Scientist: The target is an ArsR family transcriptional regulator from Phyllobacterium: MSEVDIFKALADPTRRAVFERLADGEKNATELREGFSLSQPAMSQHLAVLRSAGLVAEQKSGRHVHYRVNPDGLAQLHQWLHRYRAFWPQRVDELKQLLKEMDQ

The starting binder is a nanobody, numbered sequentially along its chain: QVQLQESGGGLVQPGGSLRLSCTASESNVLILRMGWYRQISGKERELVARISLSGELIDYSDSVKGRFTITRDNTKNTVYLQMNSLKRGDTAVYYCNARFVYERRLLEIWGQGTQVTVSS

Computed backbone of the complex, before any changes:
Amino acid sequence: MSEVDIFKALADPTRRAVFERLADGEKNATELREGFSLSQPAMSQHLAVLRSAGLVAEQKSGRHVHYRVNPDGLAQLHQWLHRYRAFWPQRVDELKQLLKEMDQ
Amino acid sequence: QVQLQESGGGLVQPGGSLRLSCTASESNVLILRMGWYRQISGKERELVARISLSGELIDYSDSVKGRFTITRDNTKNTVYLQMNSLKRGDTAVYYCNARFVYERRLLEIWGQGTQVTVSS
């Protein structure tokens, strides 16, 4: 699983919304399609891209497939993004505050 | 450990407005969805509104649609509920809820609740 694959998977607004609907709970493809204007093949392709990126996992129960978010893939992405964002904004804010205090 | 801190509840007259806020105590978590539920006395807790990480997937209950607006500030891990045109039937304890990823697990937590009372 690469960071590039995760970014590509979440760049599509519809695919991102499909992923975010699964954050509400495990669903099969039919349940997911009820909230979207997507054909079954289009939904299956979105789910395949999400699964290949490690963002979604499938679980078979008899003849049915259910989908859920994959916390392992999201935890890795979140840790990388959080470290990067926290470093840049915090340093800029700290410098701005120090300059204001010195200007008094 | 993640905790949710709610604020903004209180007493208001019918037709009035309130703004609820809820902040997650831990900034180092990925919060996939935040929302507000309410419990009207004698009834089960019900969805009021919820908002996804991107802010693009938003659900409202039919009873509040058009009157309440949910928004989210991911830089502060905070969700807001603007409640306009309040009615006596909106009187309830309002609970913040979040689903998030922590230590490779998908978890759900609830706030302690904040009372909203609509009365003249």

Where do they meet?

Colleague: On a mostly helical face of the target, including Arg16, Glu20, Arg21 and Asp24 and the hydrophobic Ala23, Val69 and Leu74. The structures and changes in binding are all computed, not measured. Each candidate is compared with the template, the best design so far.

Scientist: Binder Asn28 in CDR1 rests on target His82, and Ser52 in CDR2 hydrogen-bonds to target Glu20. How do N28S and S52G alter recognition?

Colleague: Predicted recognition worsens. No reliable pose emerges, and either swap could be responsible.

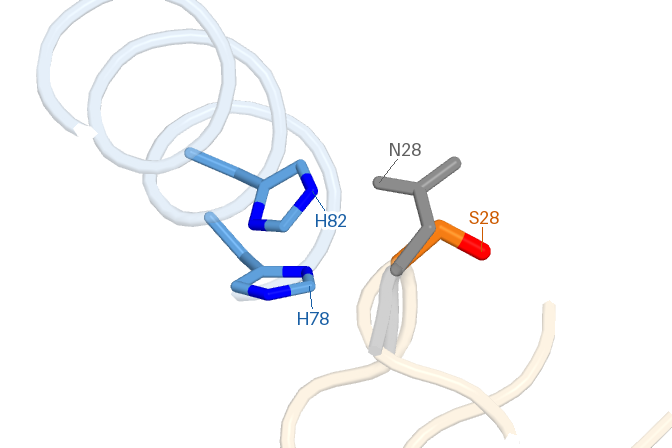
N28S laid onto the earlier pose near target His78 and His82, with the old side chain gray, the new orange and target residues blue. In every panel, a dashed line is a polar contact in that particular model; the text follows the consensus of the predictions, so the two can differ.

Scientist: What's the likely effect of S52Y, replacing that serine, with L106F in CDR3, where leucine touches target Val69?

Colleague: Likely a gain in binding. Tyr52 lies against target Glu20, Ala23 and Asp24 and hydrogen-bonds to Arg21 and Asp24, while Phe106 keeps the Val69 contact. Tyrosine's broad ring and polar tip plausibly suit this patch, though the swaps share the credit. Both enter the template.

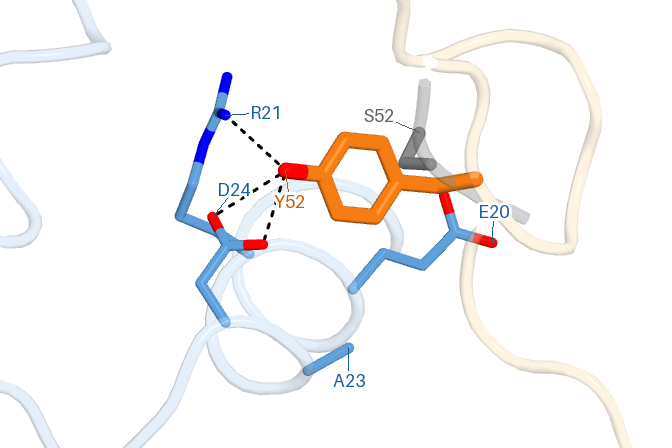
S52Y with target Glu20, Arg21, Ala23 and Asp24.

Scientist: Binder Ser54 touches target Arg16 and hydrogen-bonds to Glu20 through side chain and backbone. Is S54L better, worse or a tie?

Colleague: Better, by prediction, and it is carried forward. Leu54 keeps the backbone bond and nestles among target Leu10, Phe19, Leu81, Arg16 and Glu20. Neighbouring binder residues gain contacts too. Burying a hydrophobic side chain here seems worth more than serine's hydroxyl bond.

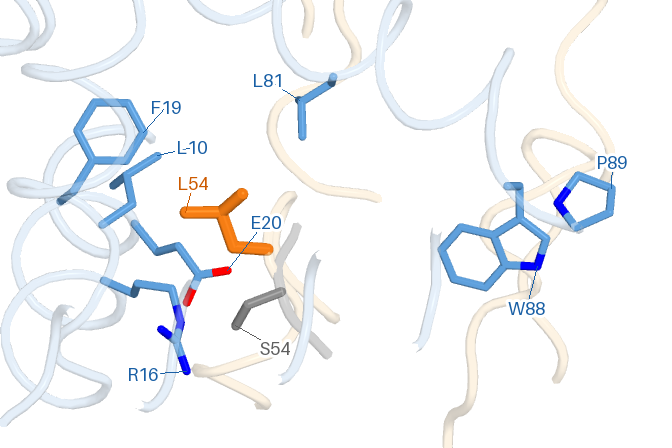
S54L among target Leu10, Arg16, Phe19, Glu20 and Leu81.

Scientist: Binder Arg33 forms a salt bridge with target Asp24, and Leu57 covers target Ala17, Glu20 and Arg21. Do R33H and L57F disrupt association?

Colleague: Yes, severely in the prediction. His33 touches target Ala23 without bridging to Asp24, and Phe57 trades packing on Glu20 for target Phe36. The lost charge pair is a plausible cause, but the ring may contribute.

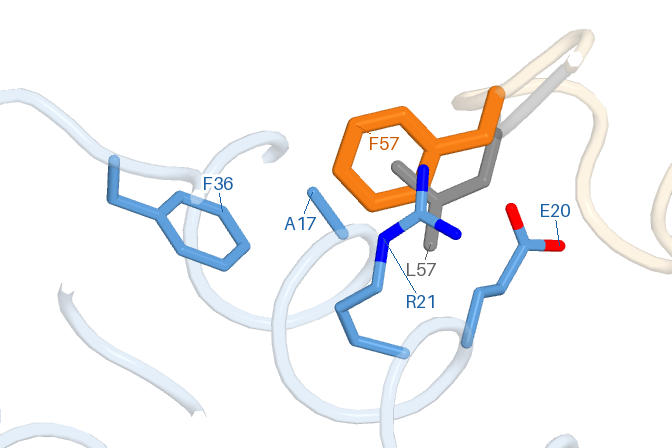
L57F with target Ala17, Glu20, Arg21 and Phe36.

Scientist: How does Y52R alter recognition, replacing the tyrosine across target Glu20, Ala23 and Asp24?

Colleague: Modelled recognition worsens. Arg52 makes a salt bridge with Asp24 but leaves Ala23, and binder Arg50 and Asp59 lose their own bridges. The added charge apparently cannot make up for the ring's fit.

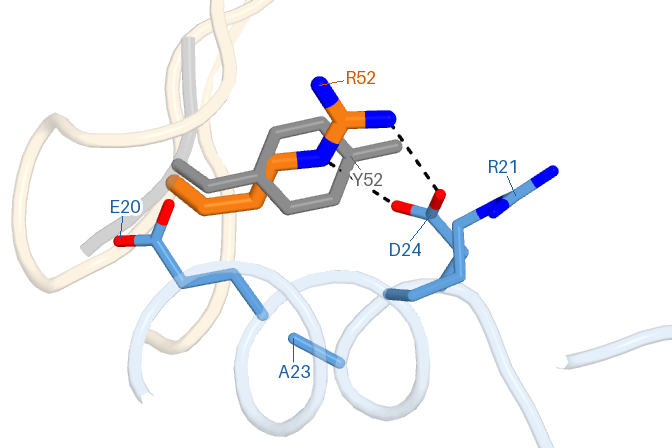
Y52R with target Glu20, Arg21, Ala23 and Asp24.

Scientist: Binder Leu54 fills the hollow by target Leu10. Glu56 lies along target Pro13, Arg16 and Ala17, forming a salt bridge with Arg16. What's the likely effect of L54S with E56D?

Colleague: Likely a loss in binding. Ser54 vacates the hollow, and Asp56 keeps the bridge but loses the packing. Binder Gly55, Asp56 and Leu57 also lack their former backbone bonds to target Glu20, so the shorter side chains may seat the loop less snugly.

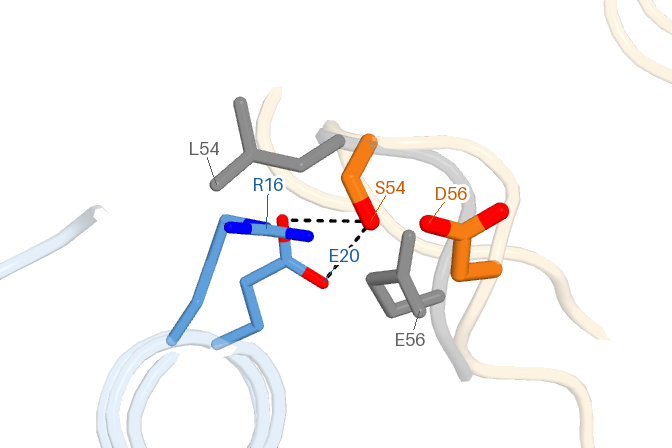
L54S and E56D near target Arg16 and Glu20, with the old binder laid onto the new pose.

Scientist: How would you tag L54Y, at that same hollow, with F106L, where phenylalanine touches target Val69 and Pro71?

Colleague: Worse, as computed. The pose moves, Tyr54 misses target Leu10, Phe19 and Leu81, and Leu106 only grazes Pro71. Tyrosine may be too bulky or polar for the hollow, but both swaps shed contacts.

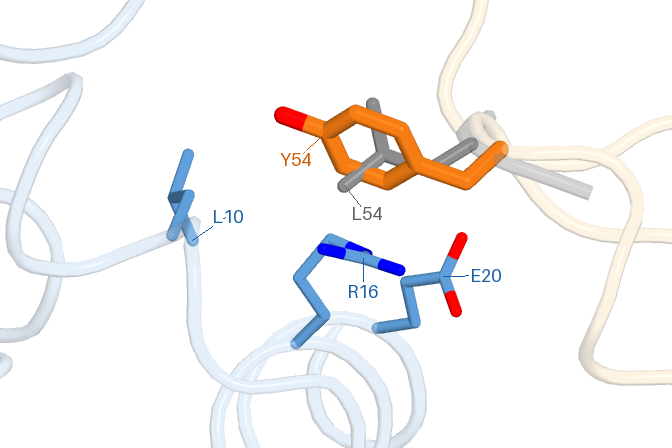
L54Y near target Leu10, Arg16 and Glu20, with the old binder laid onto the new pose.

Scientist: Binder Tyr52 both packs and hydrogen-bonds to target Arg21 and Asp24. Does Y52M disrupt association?

Colleague: Yes, predicted association suffers. Met52 still covers target Glu20, Ala23 and Asp24 but makes neither hydrogen bond. That suggests hydrophobic bulk alone is insufficient here.

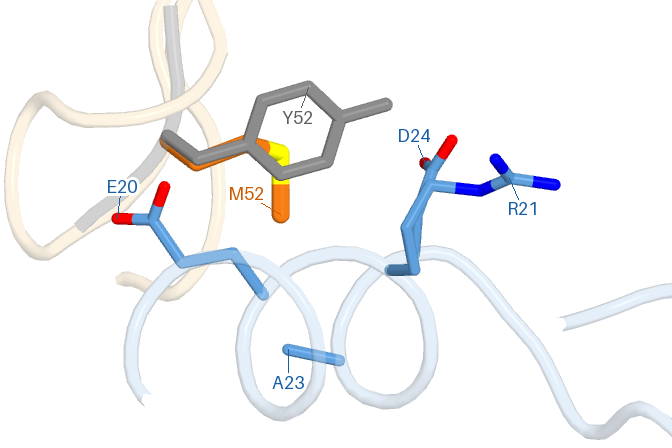
Y52M with target Glu20, Arg21, Ala23 and Asp24.

Scientist: How does Y52H at that position alter recognition, together with V101P, where the CDR3 valine touches target Leu74?

Colleague: Predicted recognition worsens sharply. His52 hydrogen-bonds to target Asp24 but packs only against Glu20, while Pro101 retains Leu74. The smaller ring may cover too little, or proline may strain the loop.

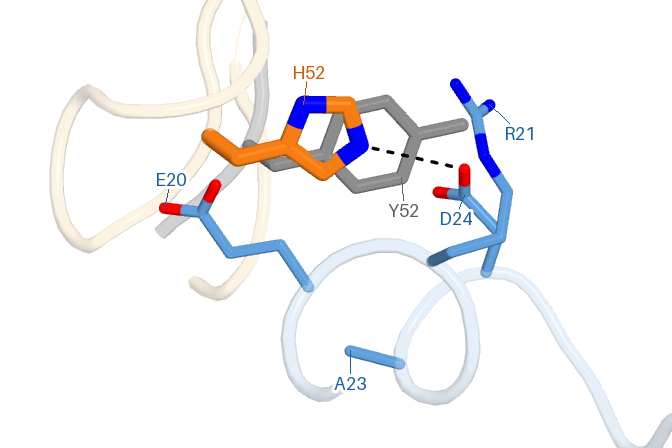
Y52H with target Glu20, Arg21, Ala23 and Asp24.

Scientist: What's the likely effect of Y52G with L54S, replacing the ring over target Ala23 and the leucine beside target Leu10?

Colleague: Likely a large loss in binding, with no dependable pose. Removing both large side chains presumably strips away much of CDR2's packing.

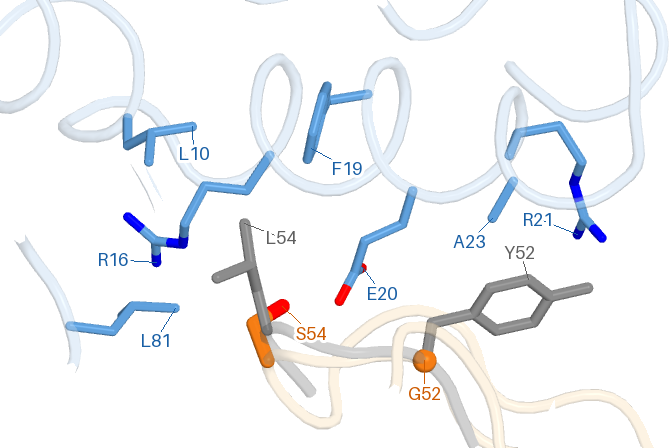
L54S and Y52G laid onto the earlier pose near target Leu10, Phe19, Glu20 and Ala23.

Scientist: Binder Leu32 and Tyr52 both touch target Ala23. Is L32I with Y52K better, worse or a tie?

Colleague: Far worse, by prediction, and the pose is too uncertain to read contacts from. Flexible lysine may be a poor substitute for the ring, but isoleucine's part is unknown.

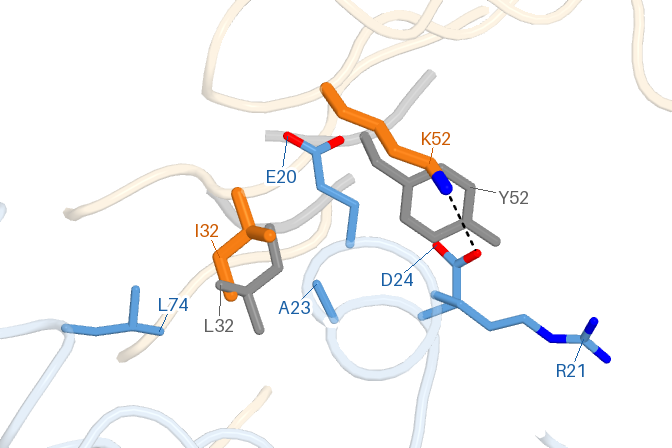
Y52K and L32I near target Glu20, Ala23, Asp24 and Leu74.

Scientist: Binder Asn28 now just brushes target His78, while Glu56 pairs with target Arg16. Do N28V and E56L disrupt association?

Colleague: Yes, heavily in the model, which finds no trustworthy pose. Leucine cannot bond to Arg16's charged tip, a possible cause, though N28V is not excluded.

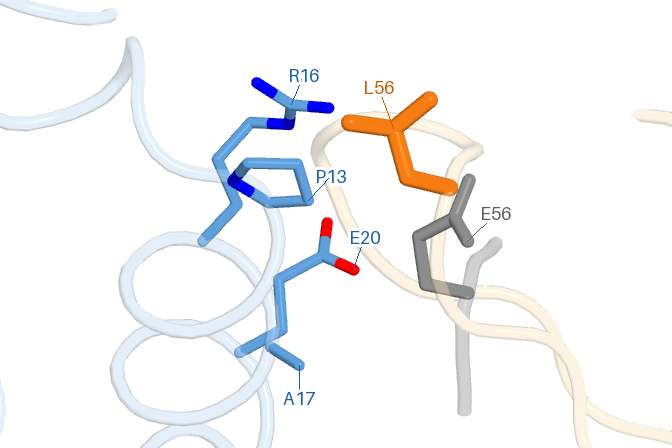
E56L near target Pro13, Arg16, Ala17 and Glu20.

Scientist: Binder Val29 grazes target His78. Asp59 forms a salt bridge with target Arg21 but sits near the like-charged Asp24. How do V29I and D59Y alter recognition?

Colleague: Predicted recognition improves, and both join the template. The contacts don't readily explain it: Ile29 still only grazes His78, and Tyr59 has no lasting contact. Binder Arg50 loses its Asp24 bridge and Tyr52 its Arg21 bond. Relief of repulsion may help, since the like-charge pairings of Asp59 with Asp24 and Arg50 with Arg21 both disappear.

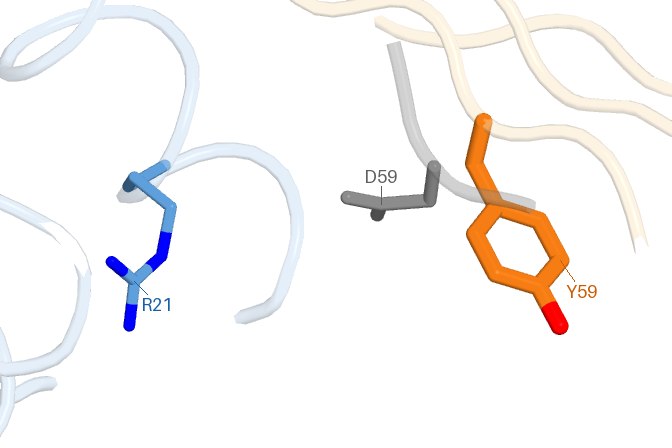
D59Y near target Arg21.

Scientist: Binder Tyr52 still hydrogen-bonds to target Asp24, and Arg99 bonds to that residue's backbone. What's the likely effect of Y52N with R99L?

Colleague: Likely a large loss in binding, without a credible pose. Asparagine is much shorter than tyrosine and leucine's side chain cannot hydrogen-bond, so both holds on Asp24 may fail.

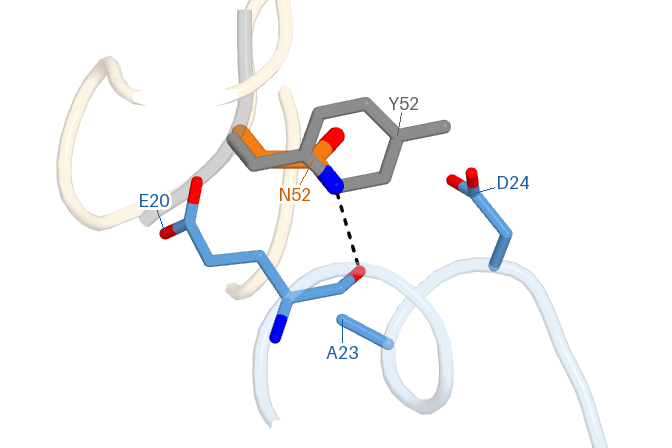
Y52N near target Glu20, Ala23 and Asp24.

Scientist: Binder Leu57 lies over target Ala17, Glu20 and Arg21. Which tag does L57G get?

Colleague: Worse, as predicted binding goes. Gly57 keeps the backbone bond to Glu20, but the packing vanishes and the binder shifts. The leucine probably helps hold the loop in place.

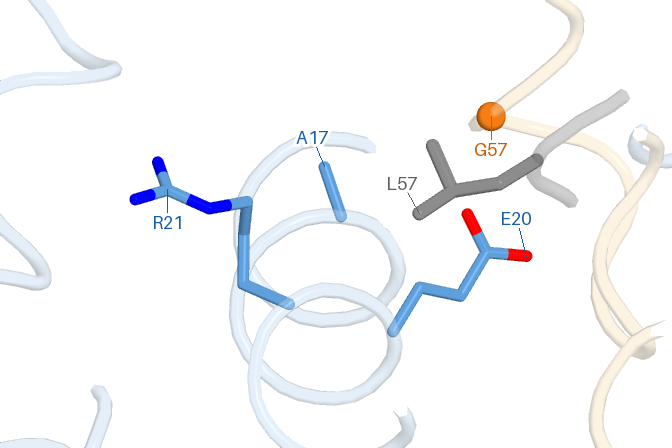
L57G with target Ala17, Glu20 and Arg21.

Scientist: In this template, binder Leu54 touches target Leu10, Arg16, Glu20, Leu81 and Trp88. Does L54S alone disrupt association?

Colleague: Yes, modelled association weakens. Serine's hydroxyl bonds to Glu20, but the hydrophobic contacts go, and binder Gly55 and Glu56 lose contacts too. This again suggests that leucine anchors the surrounding loop.

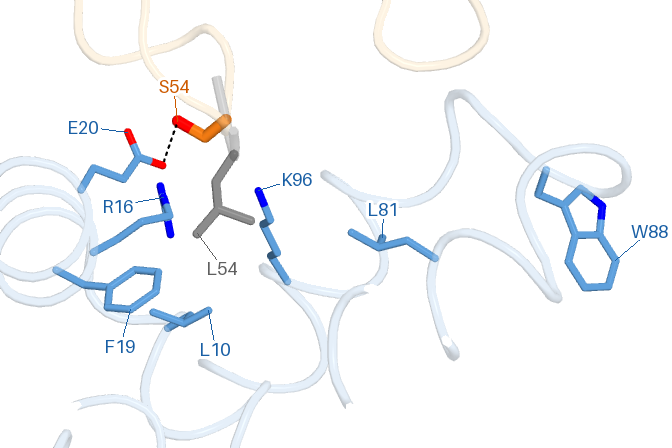
L54S among target Leu10, Arg16, Glu20, Leu81 and Trp88.

Scientist: Binder Glu56 packs along target Pro13, Arg16 and Ala17, with its salt bridge to Arg16. How does E56Y alter recognition?

Colleague: Predicted recognition worsens greatly. Tyr56 keeps Pro13, Ala17 and the backbone bond to target Glu20 but loses Arg16 entirely. Engaging that arginine appears important.

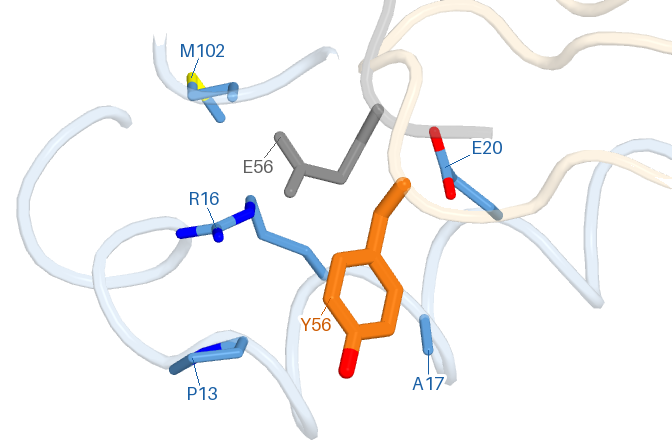
E56Y with target Pro13, Arg16, Ala17 and Glu20.

Scientist: What's the likely effect of E56Q at that position, with S27T, where serine skims target His78?

Colleague: Likely no real change, so the template stays. Thr27 makes no persistent contact. Gln56 preserves the packing and replaces the Arg16 salt bridge with a hydrogen bond. Unless S27T masks a cost, length and a polar tip seem to matter more than charge.

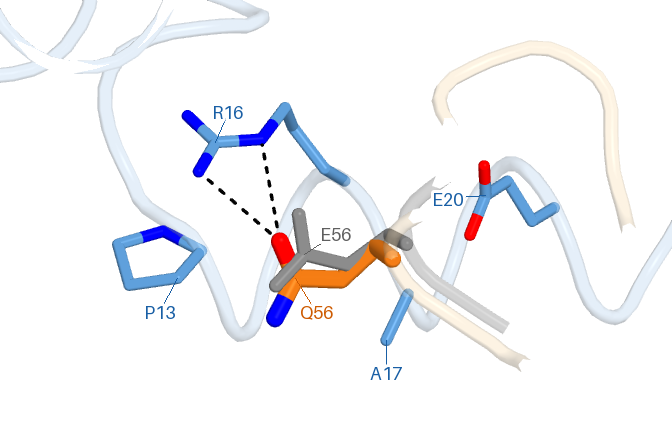
E56Q with target Pro13, Arg16, Ala17 and Glu20.

Scientist: Which design is best overall?

Colleague: The one carrying V29I, S52Y, S54L, D59Y and L106F, predicted to bind far better than the start, with a confidently modelled interface: QVQLQESGGGLVQPGGSLRLSCTASESNILILRMGWYRQISGKERELVARIYLLGELIYYSDSVKGRFTITRDNTKNTVYLQMNSLKRGDTAVYYCNARFVYERRFLEIWGQGTQVTVSS

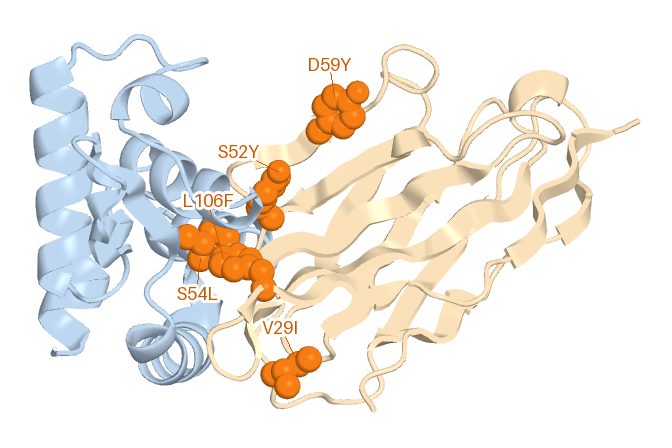
The final complex, with the target pale blue, the binder pale orange and side chains that differ from the start as orange spheres.

Scientist: What does this target want from a binder?

Colleague: The predictions favor a CDR2 fitted around target Glu20, held by backbone hydrogen bonds from binder positions 54 to 57. They favor tyrosine at 52 to cover target Ala23 and bond to Asp24, and leucine at 54 for the hollow by target Leu10, Leu81 and Trp88. Position 56 suits glutamate, or probably glutamine, reaching target Arg16, and 57 suits leucine over target Ala17 and Arg21.

Support is less direct for binder Arg33 and Arg99 at target Asp24, Phe106 on target Val69, and Ile29 with Tyr59, because those positions only change alongside others.

The predictions argue against shrinking 54 or 57, putting a bulky ring or hydrophobic side chain at 56, or trading the tyrosine at 52 for charge or hydrophobic bulk alone.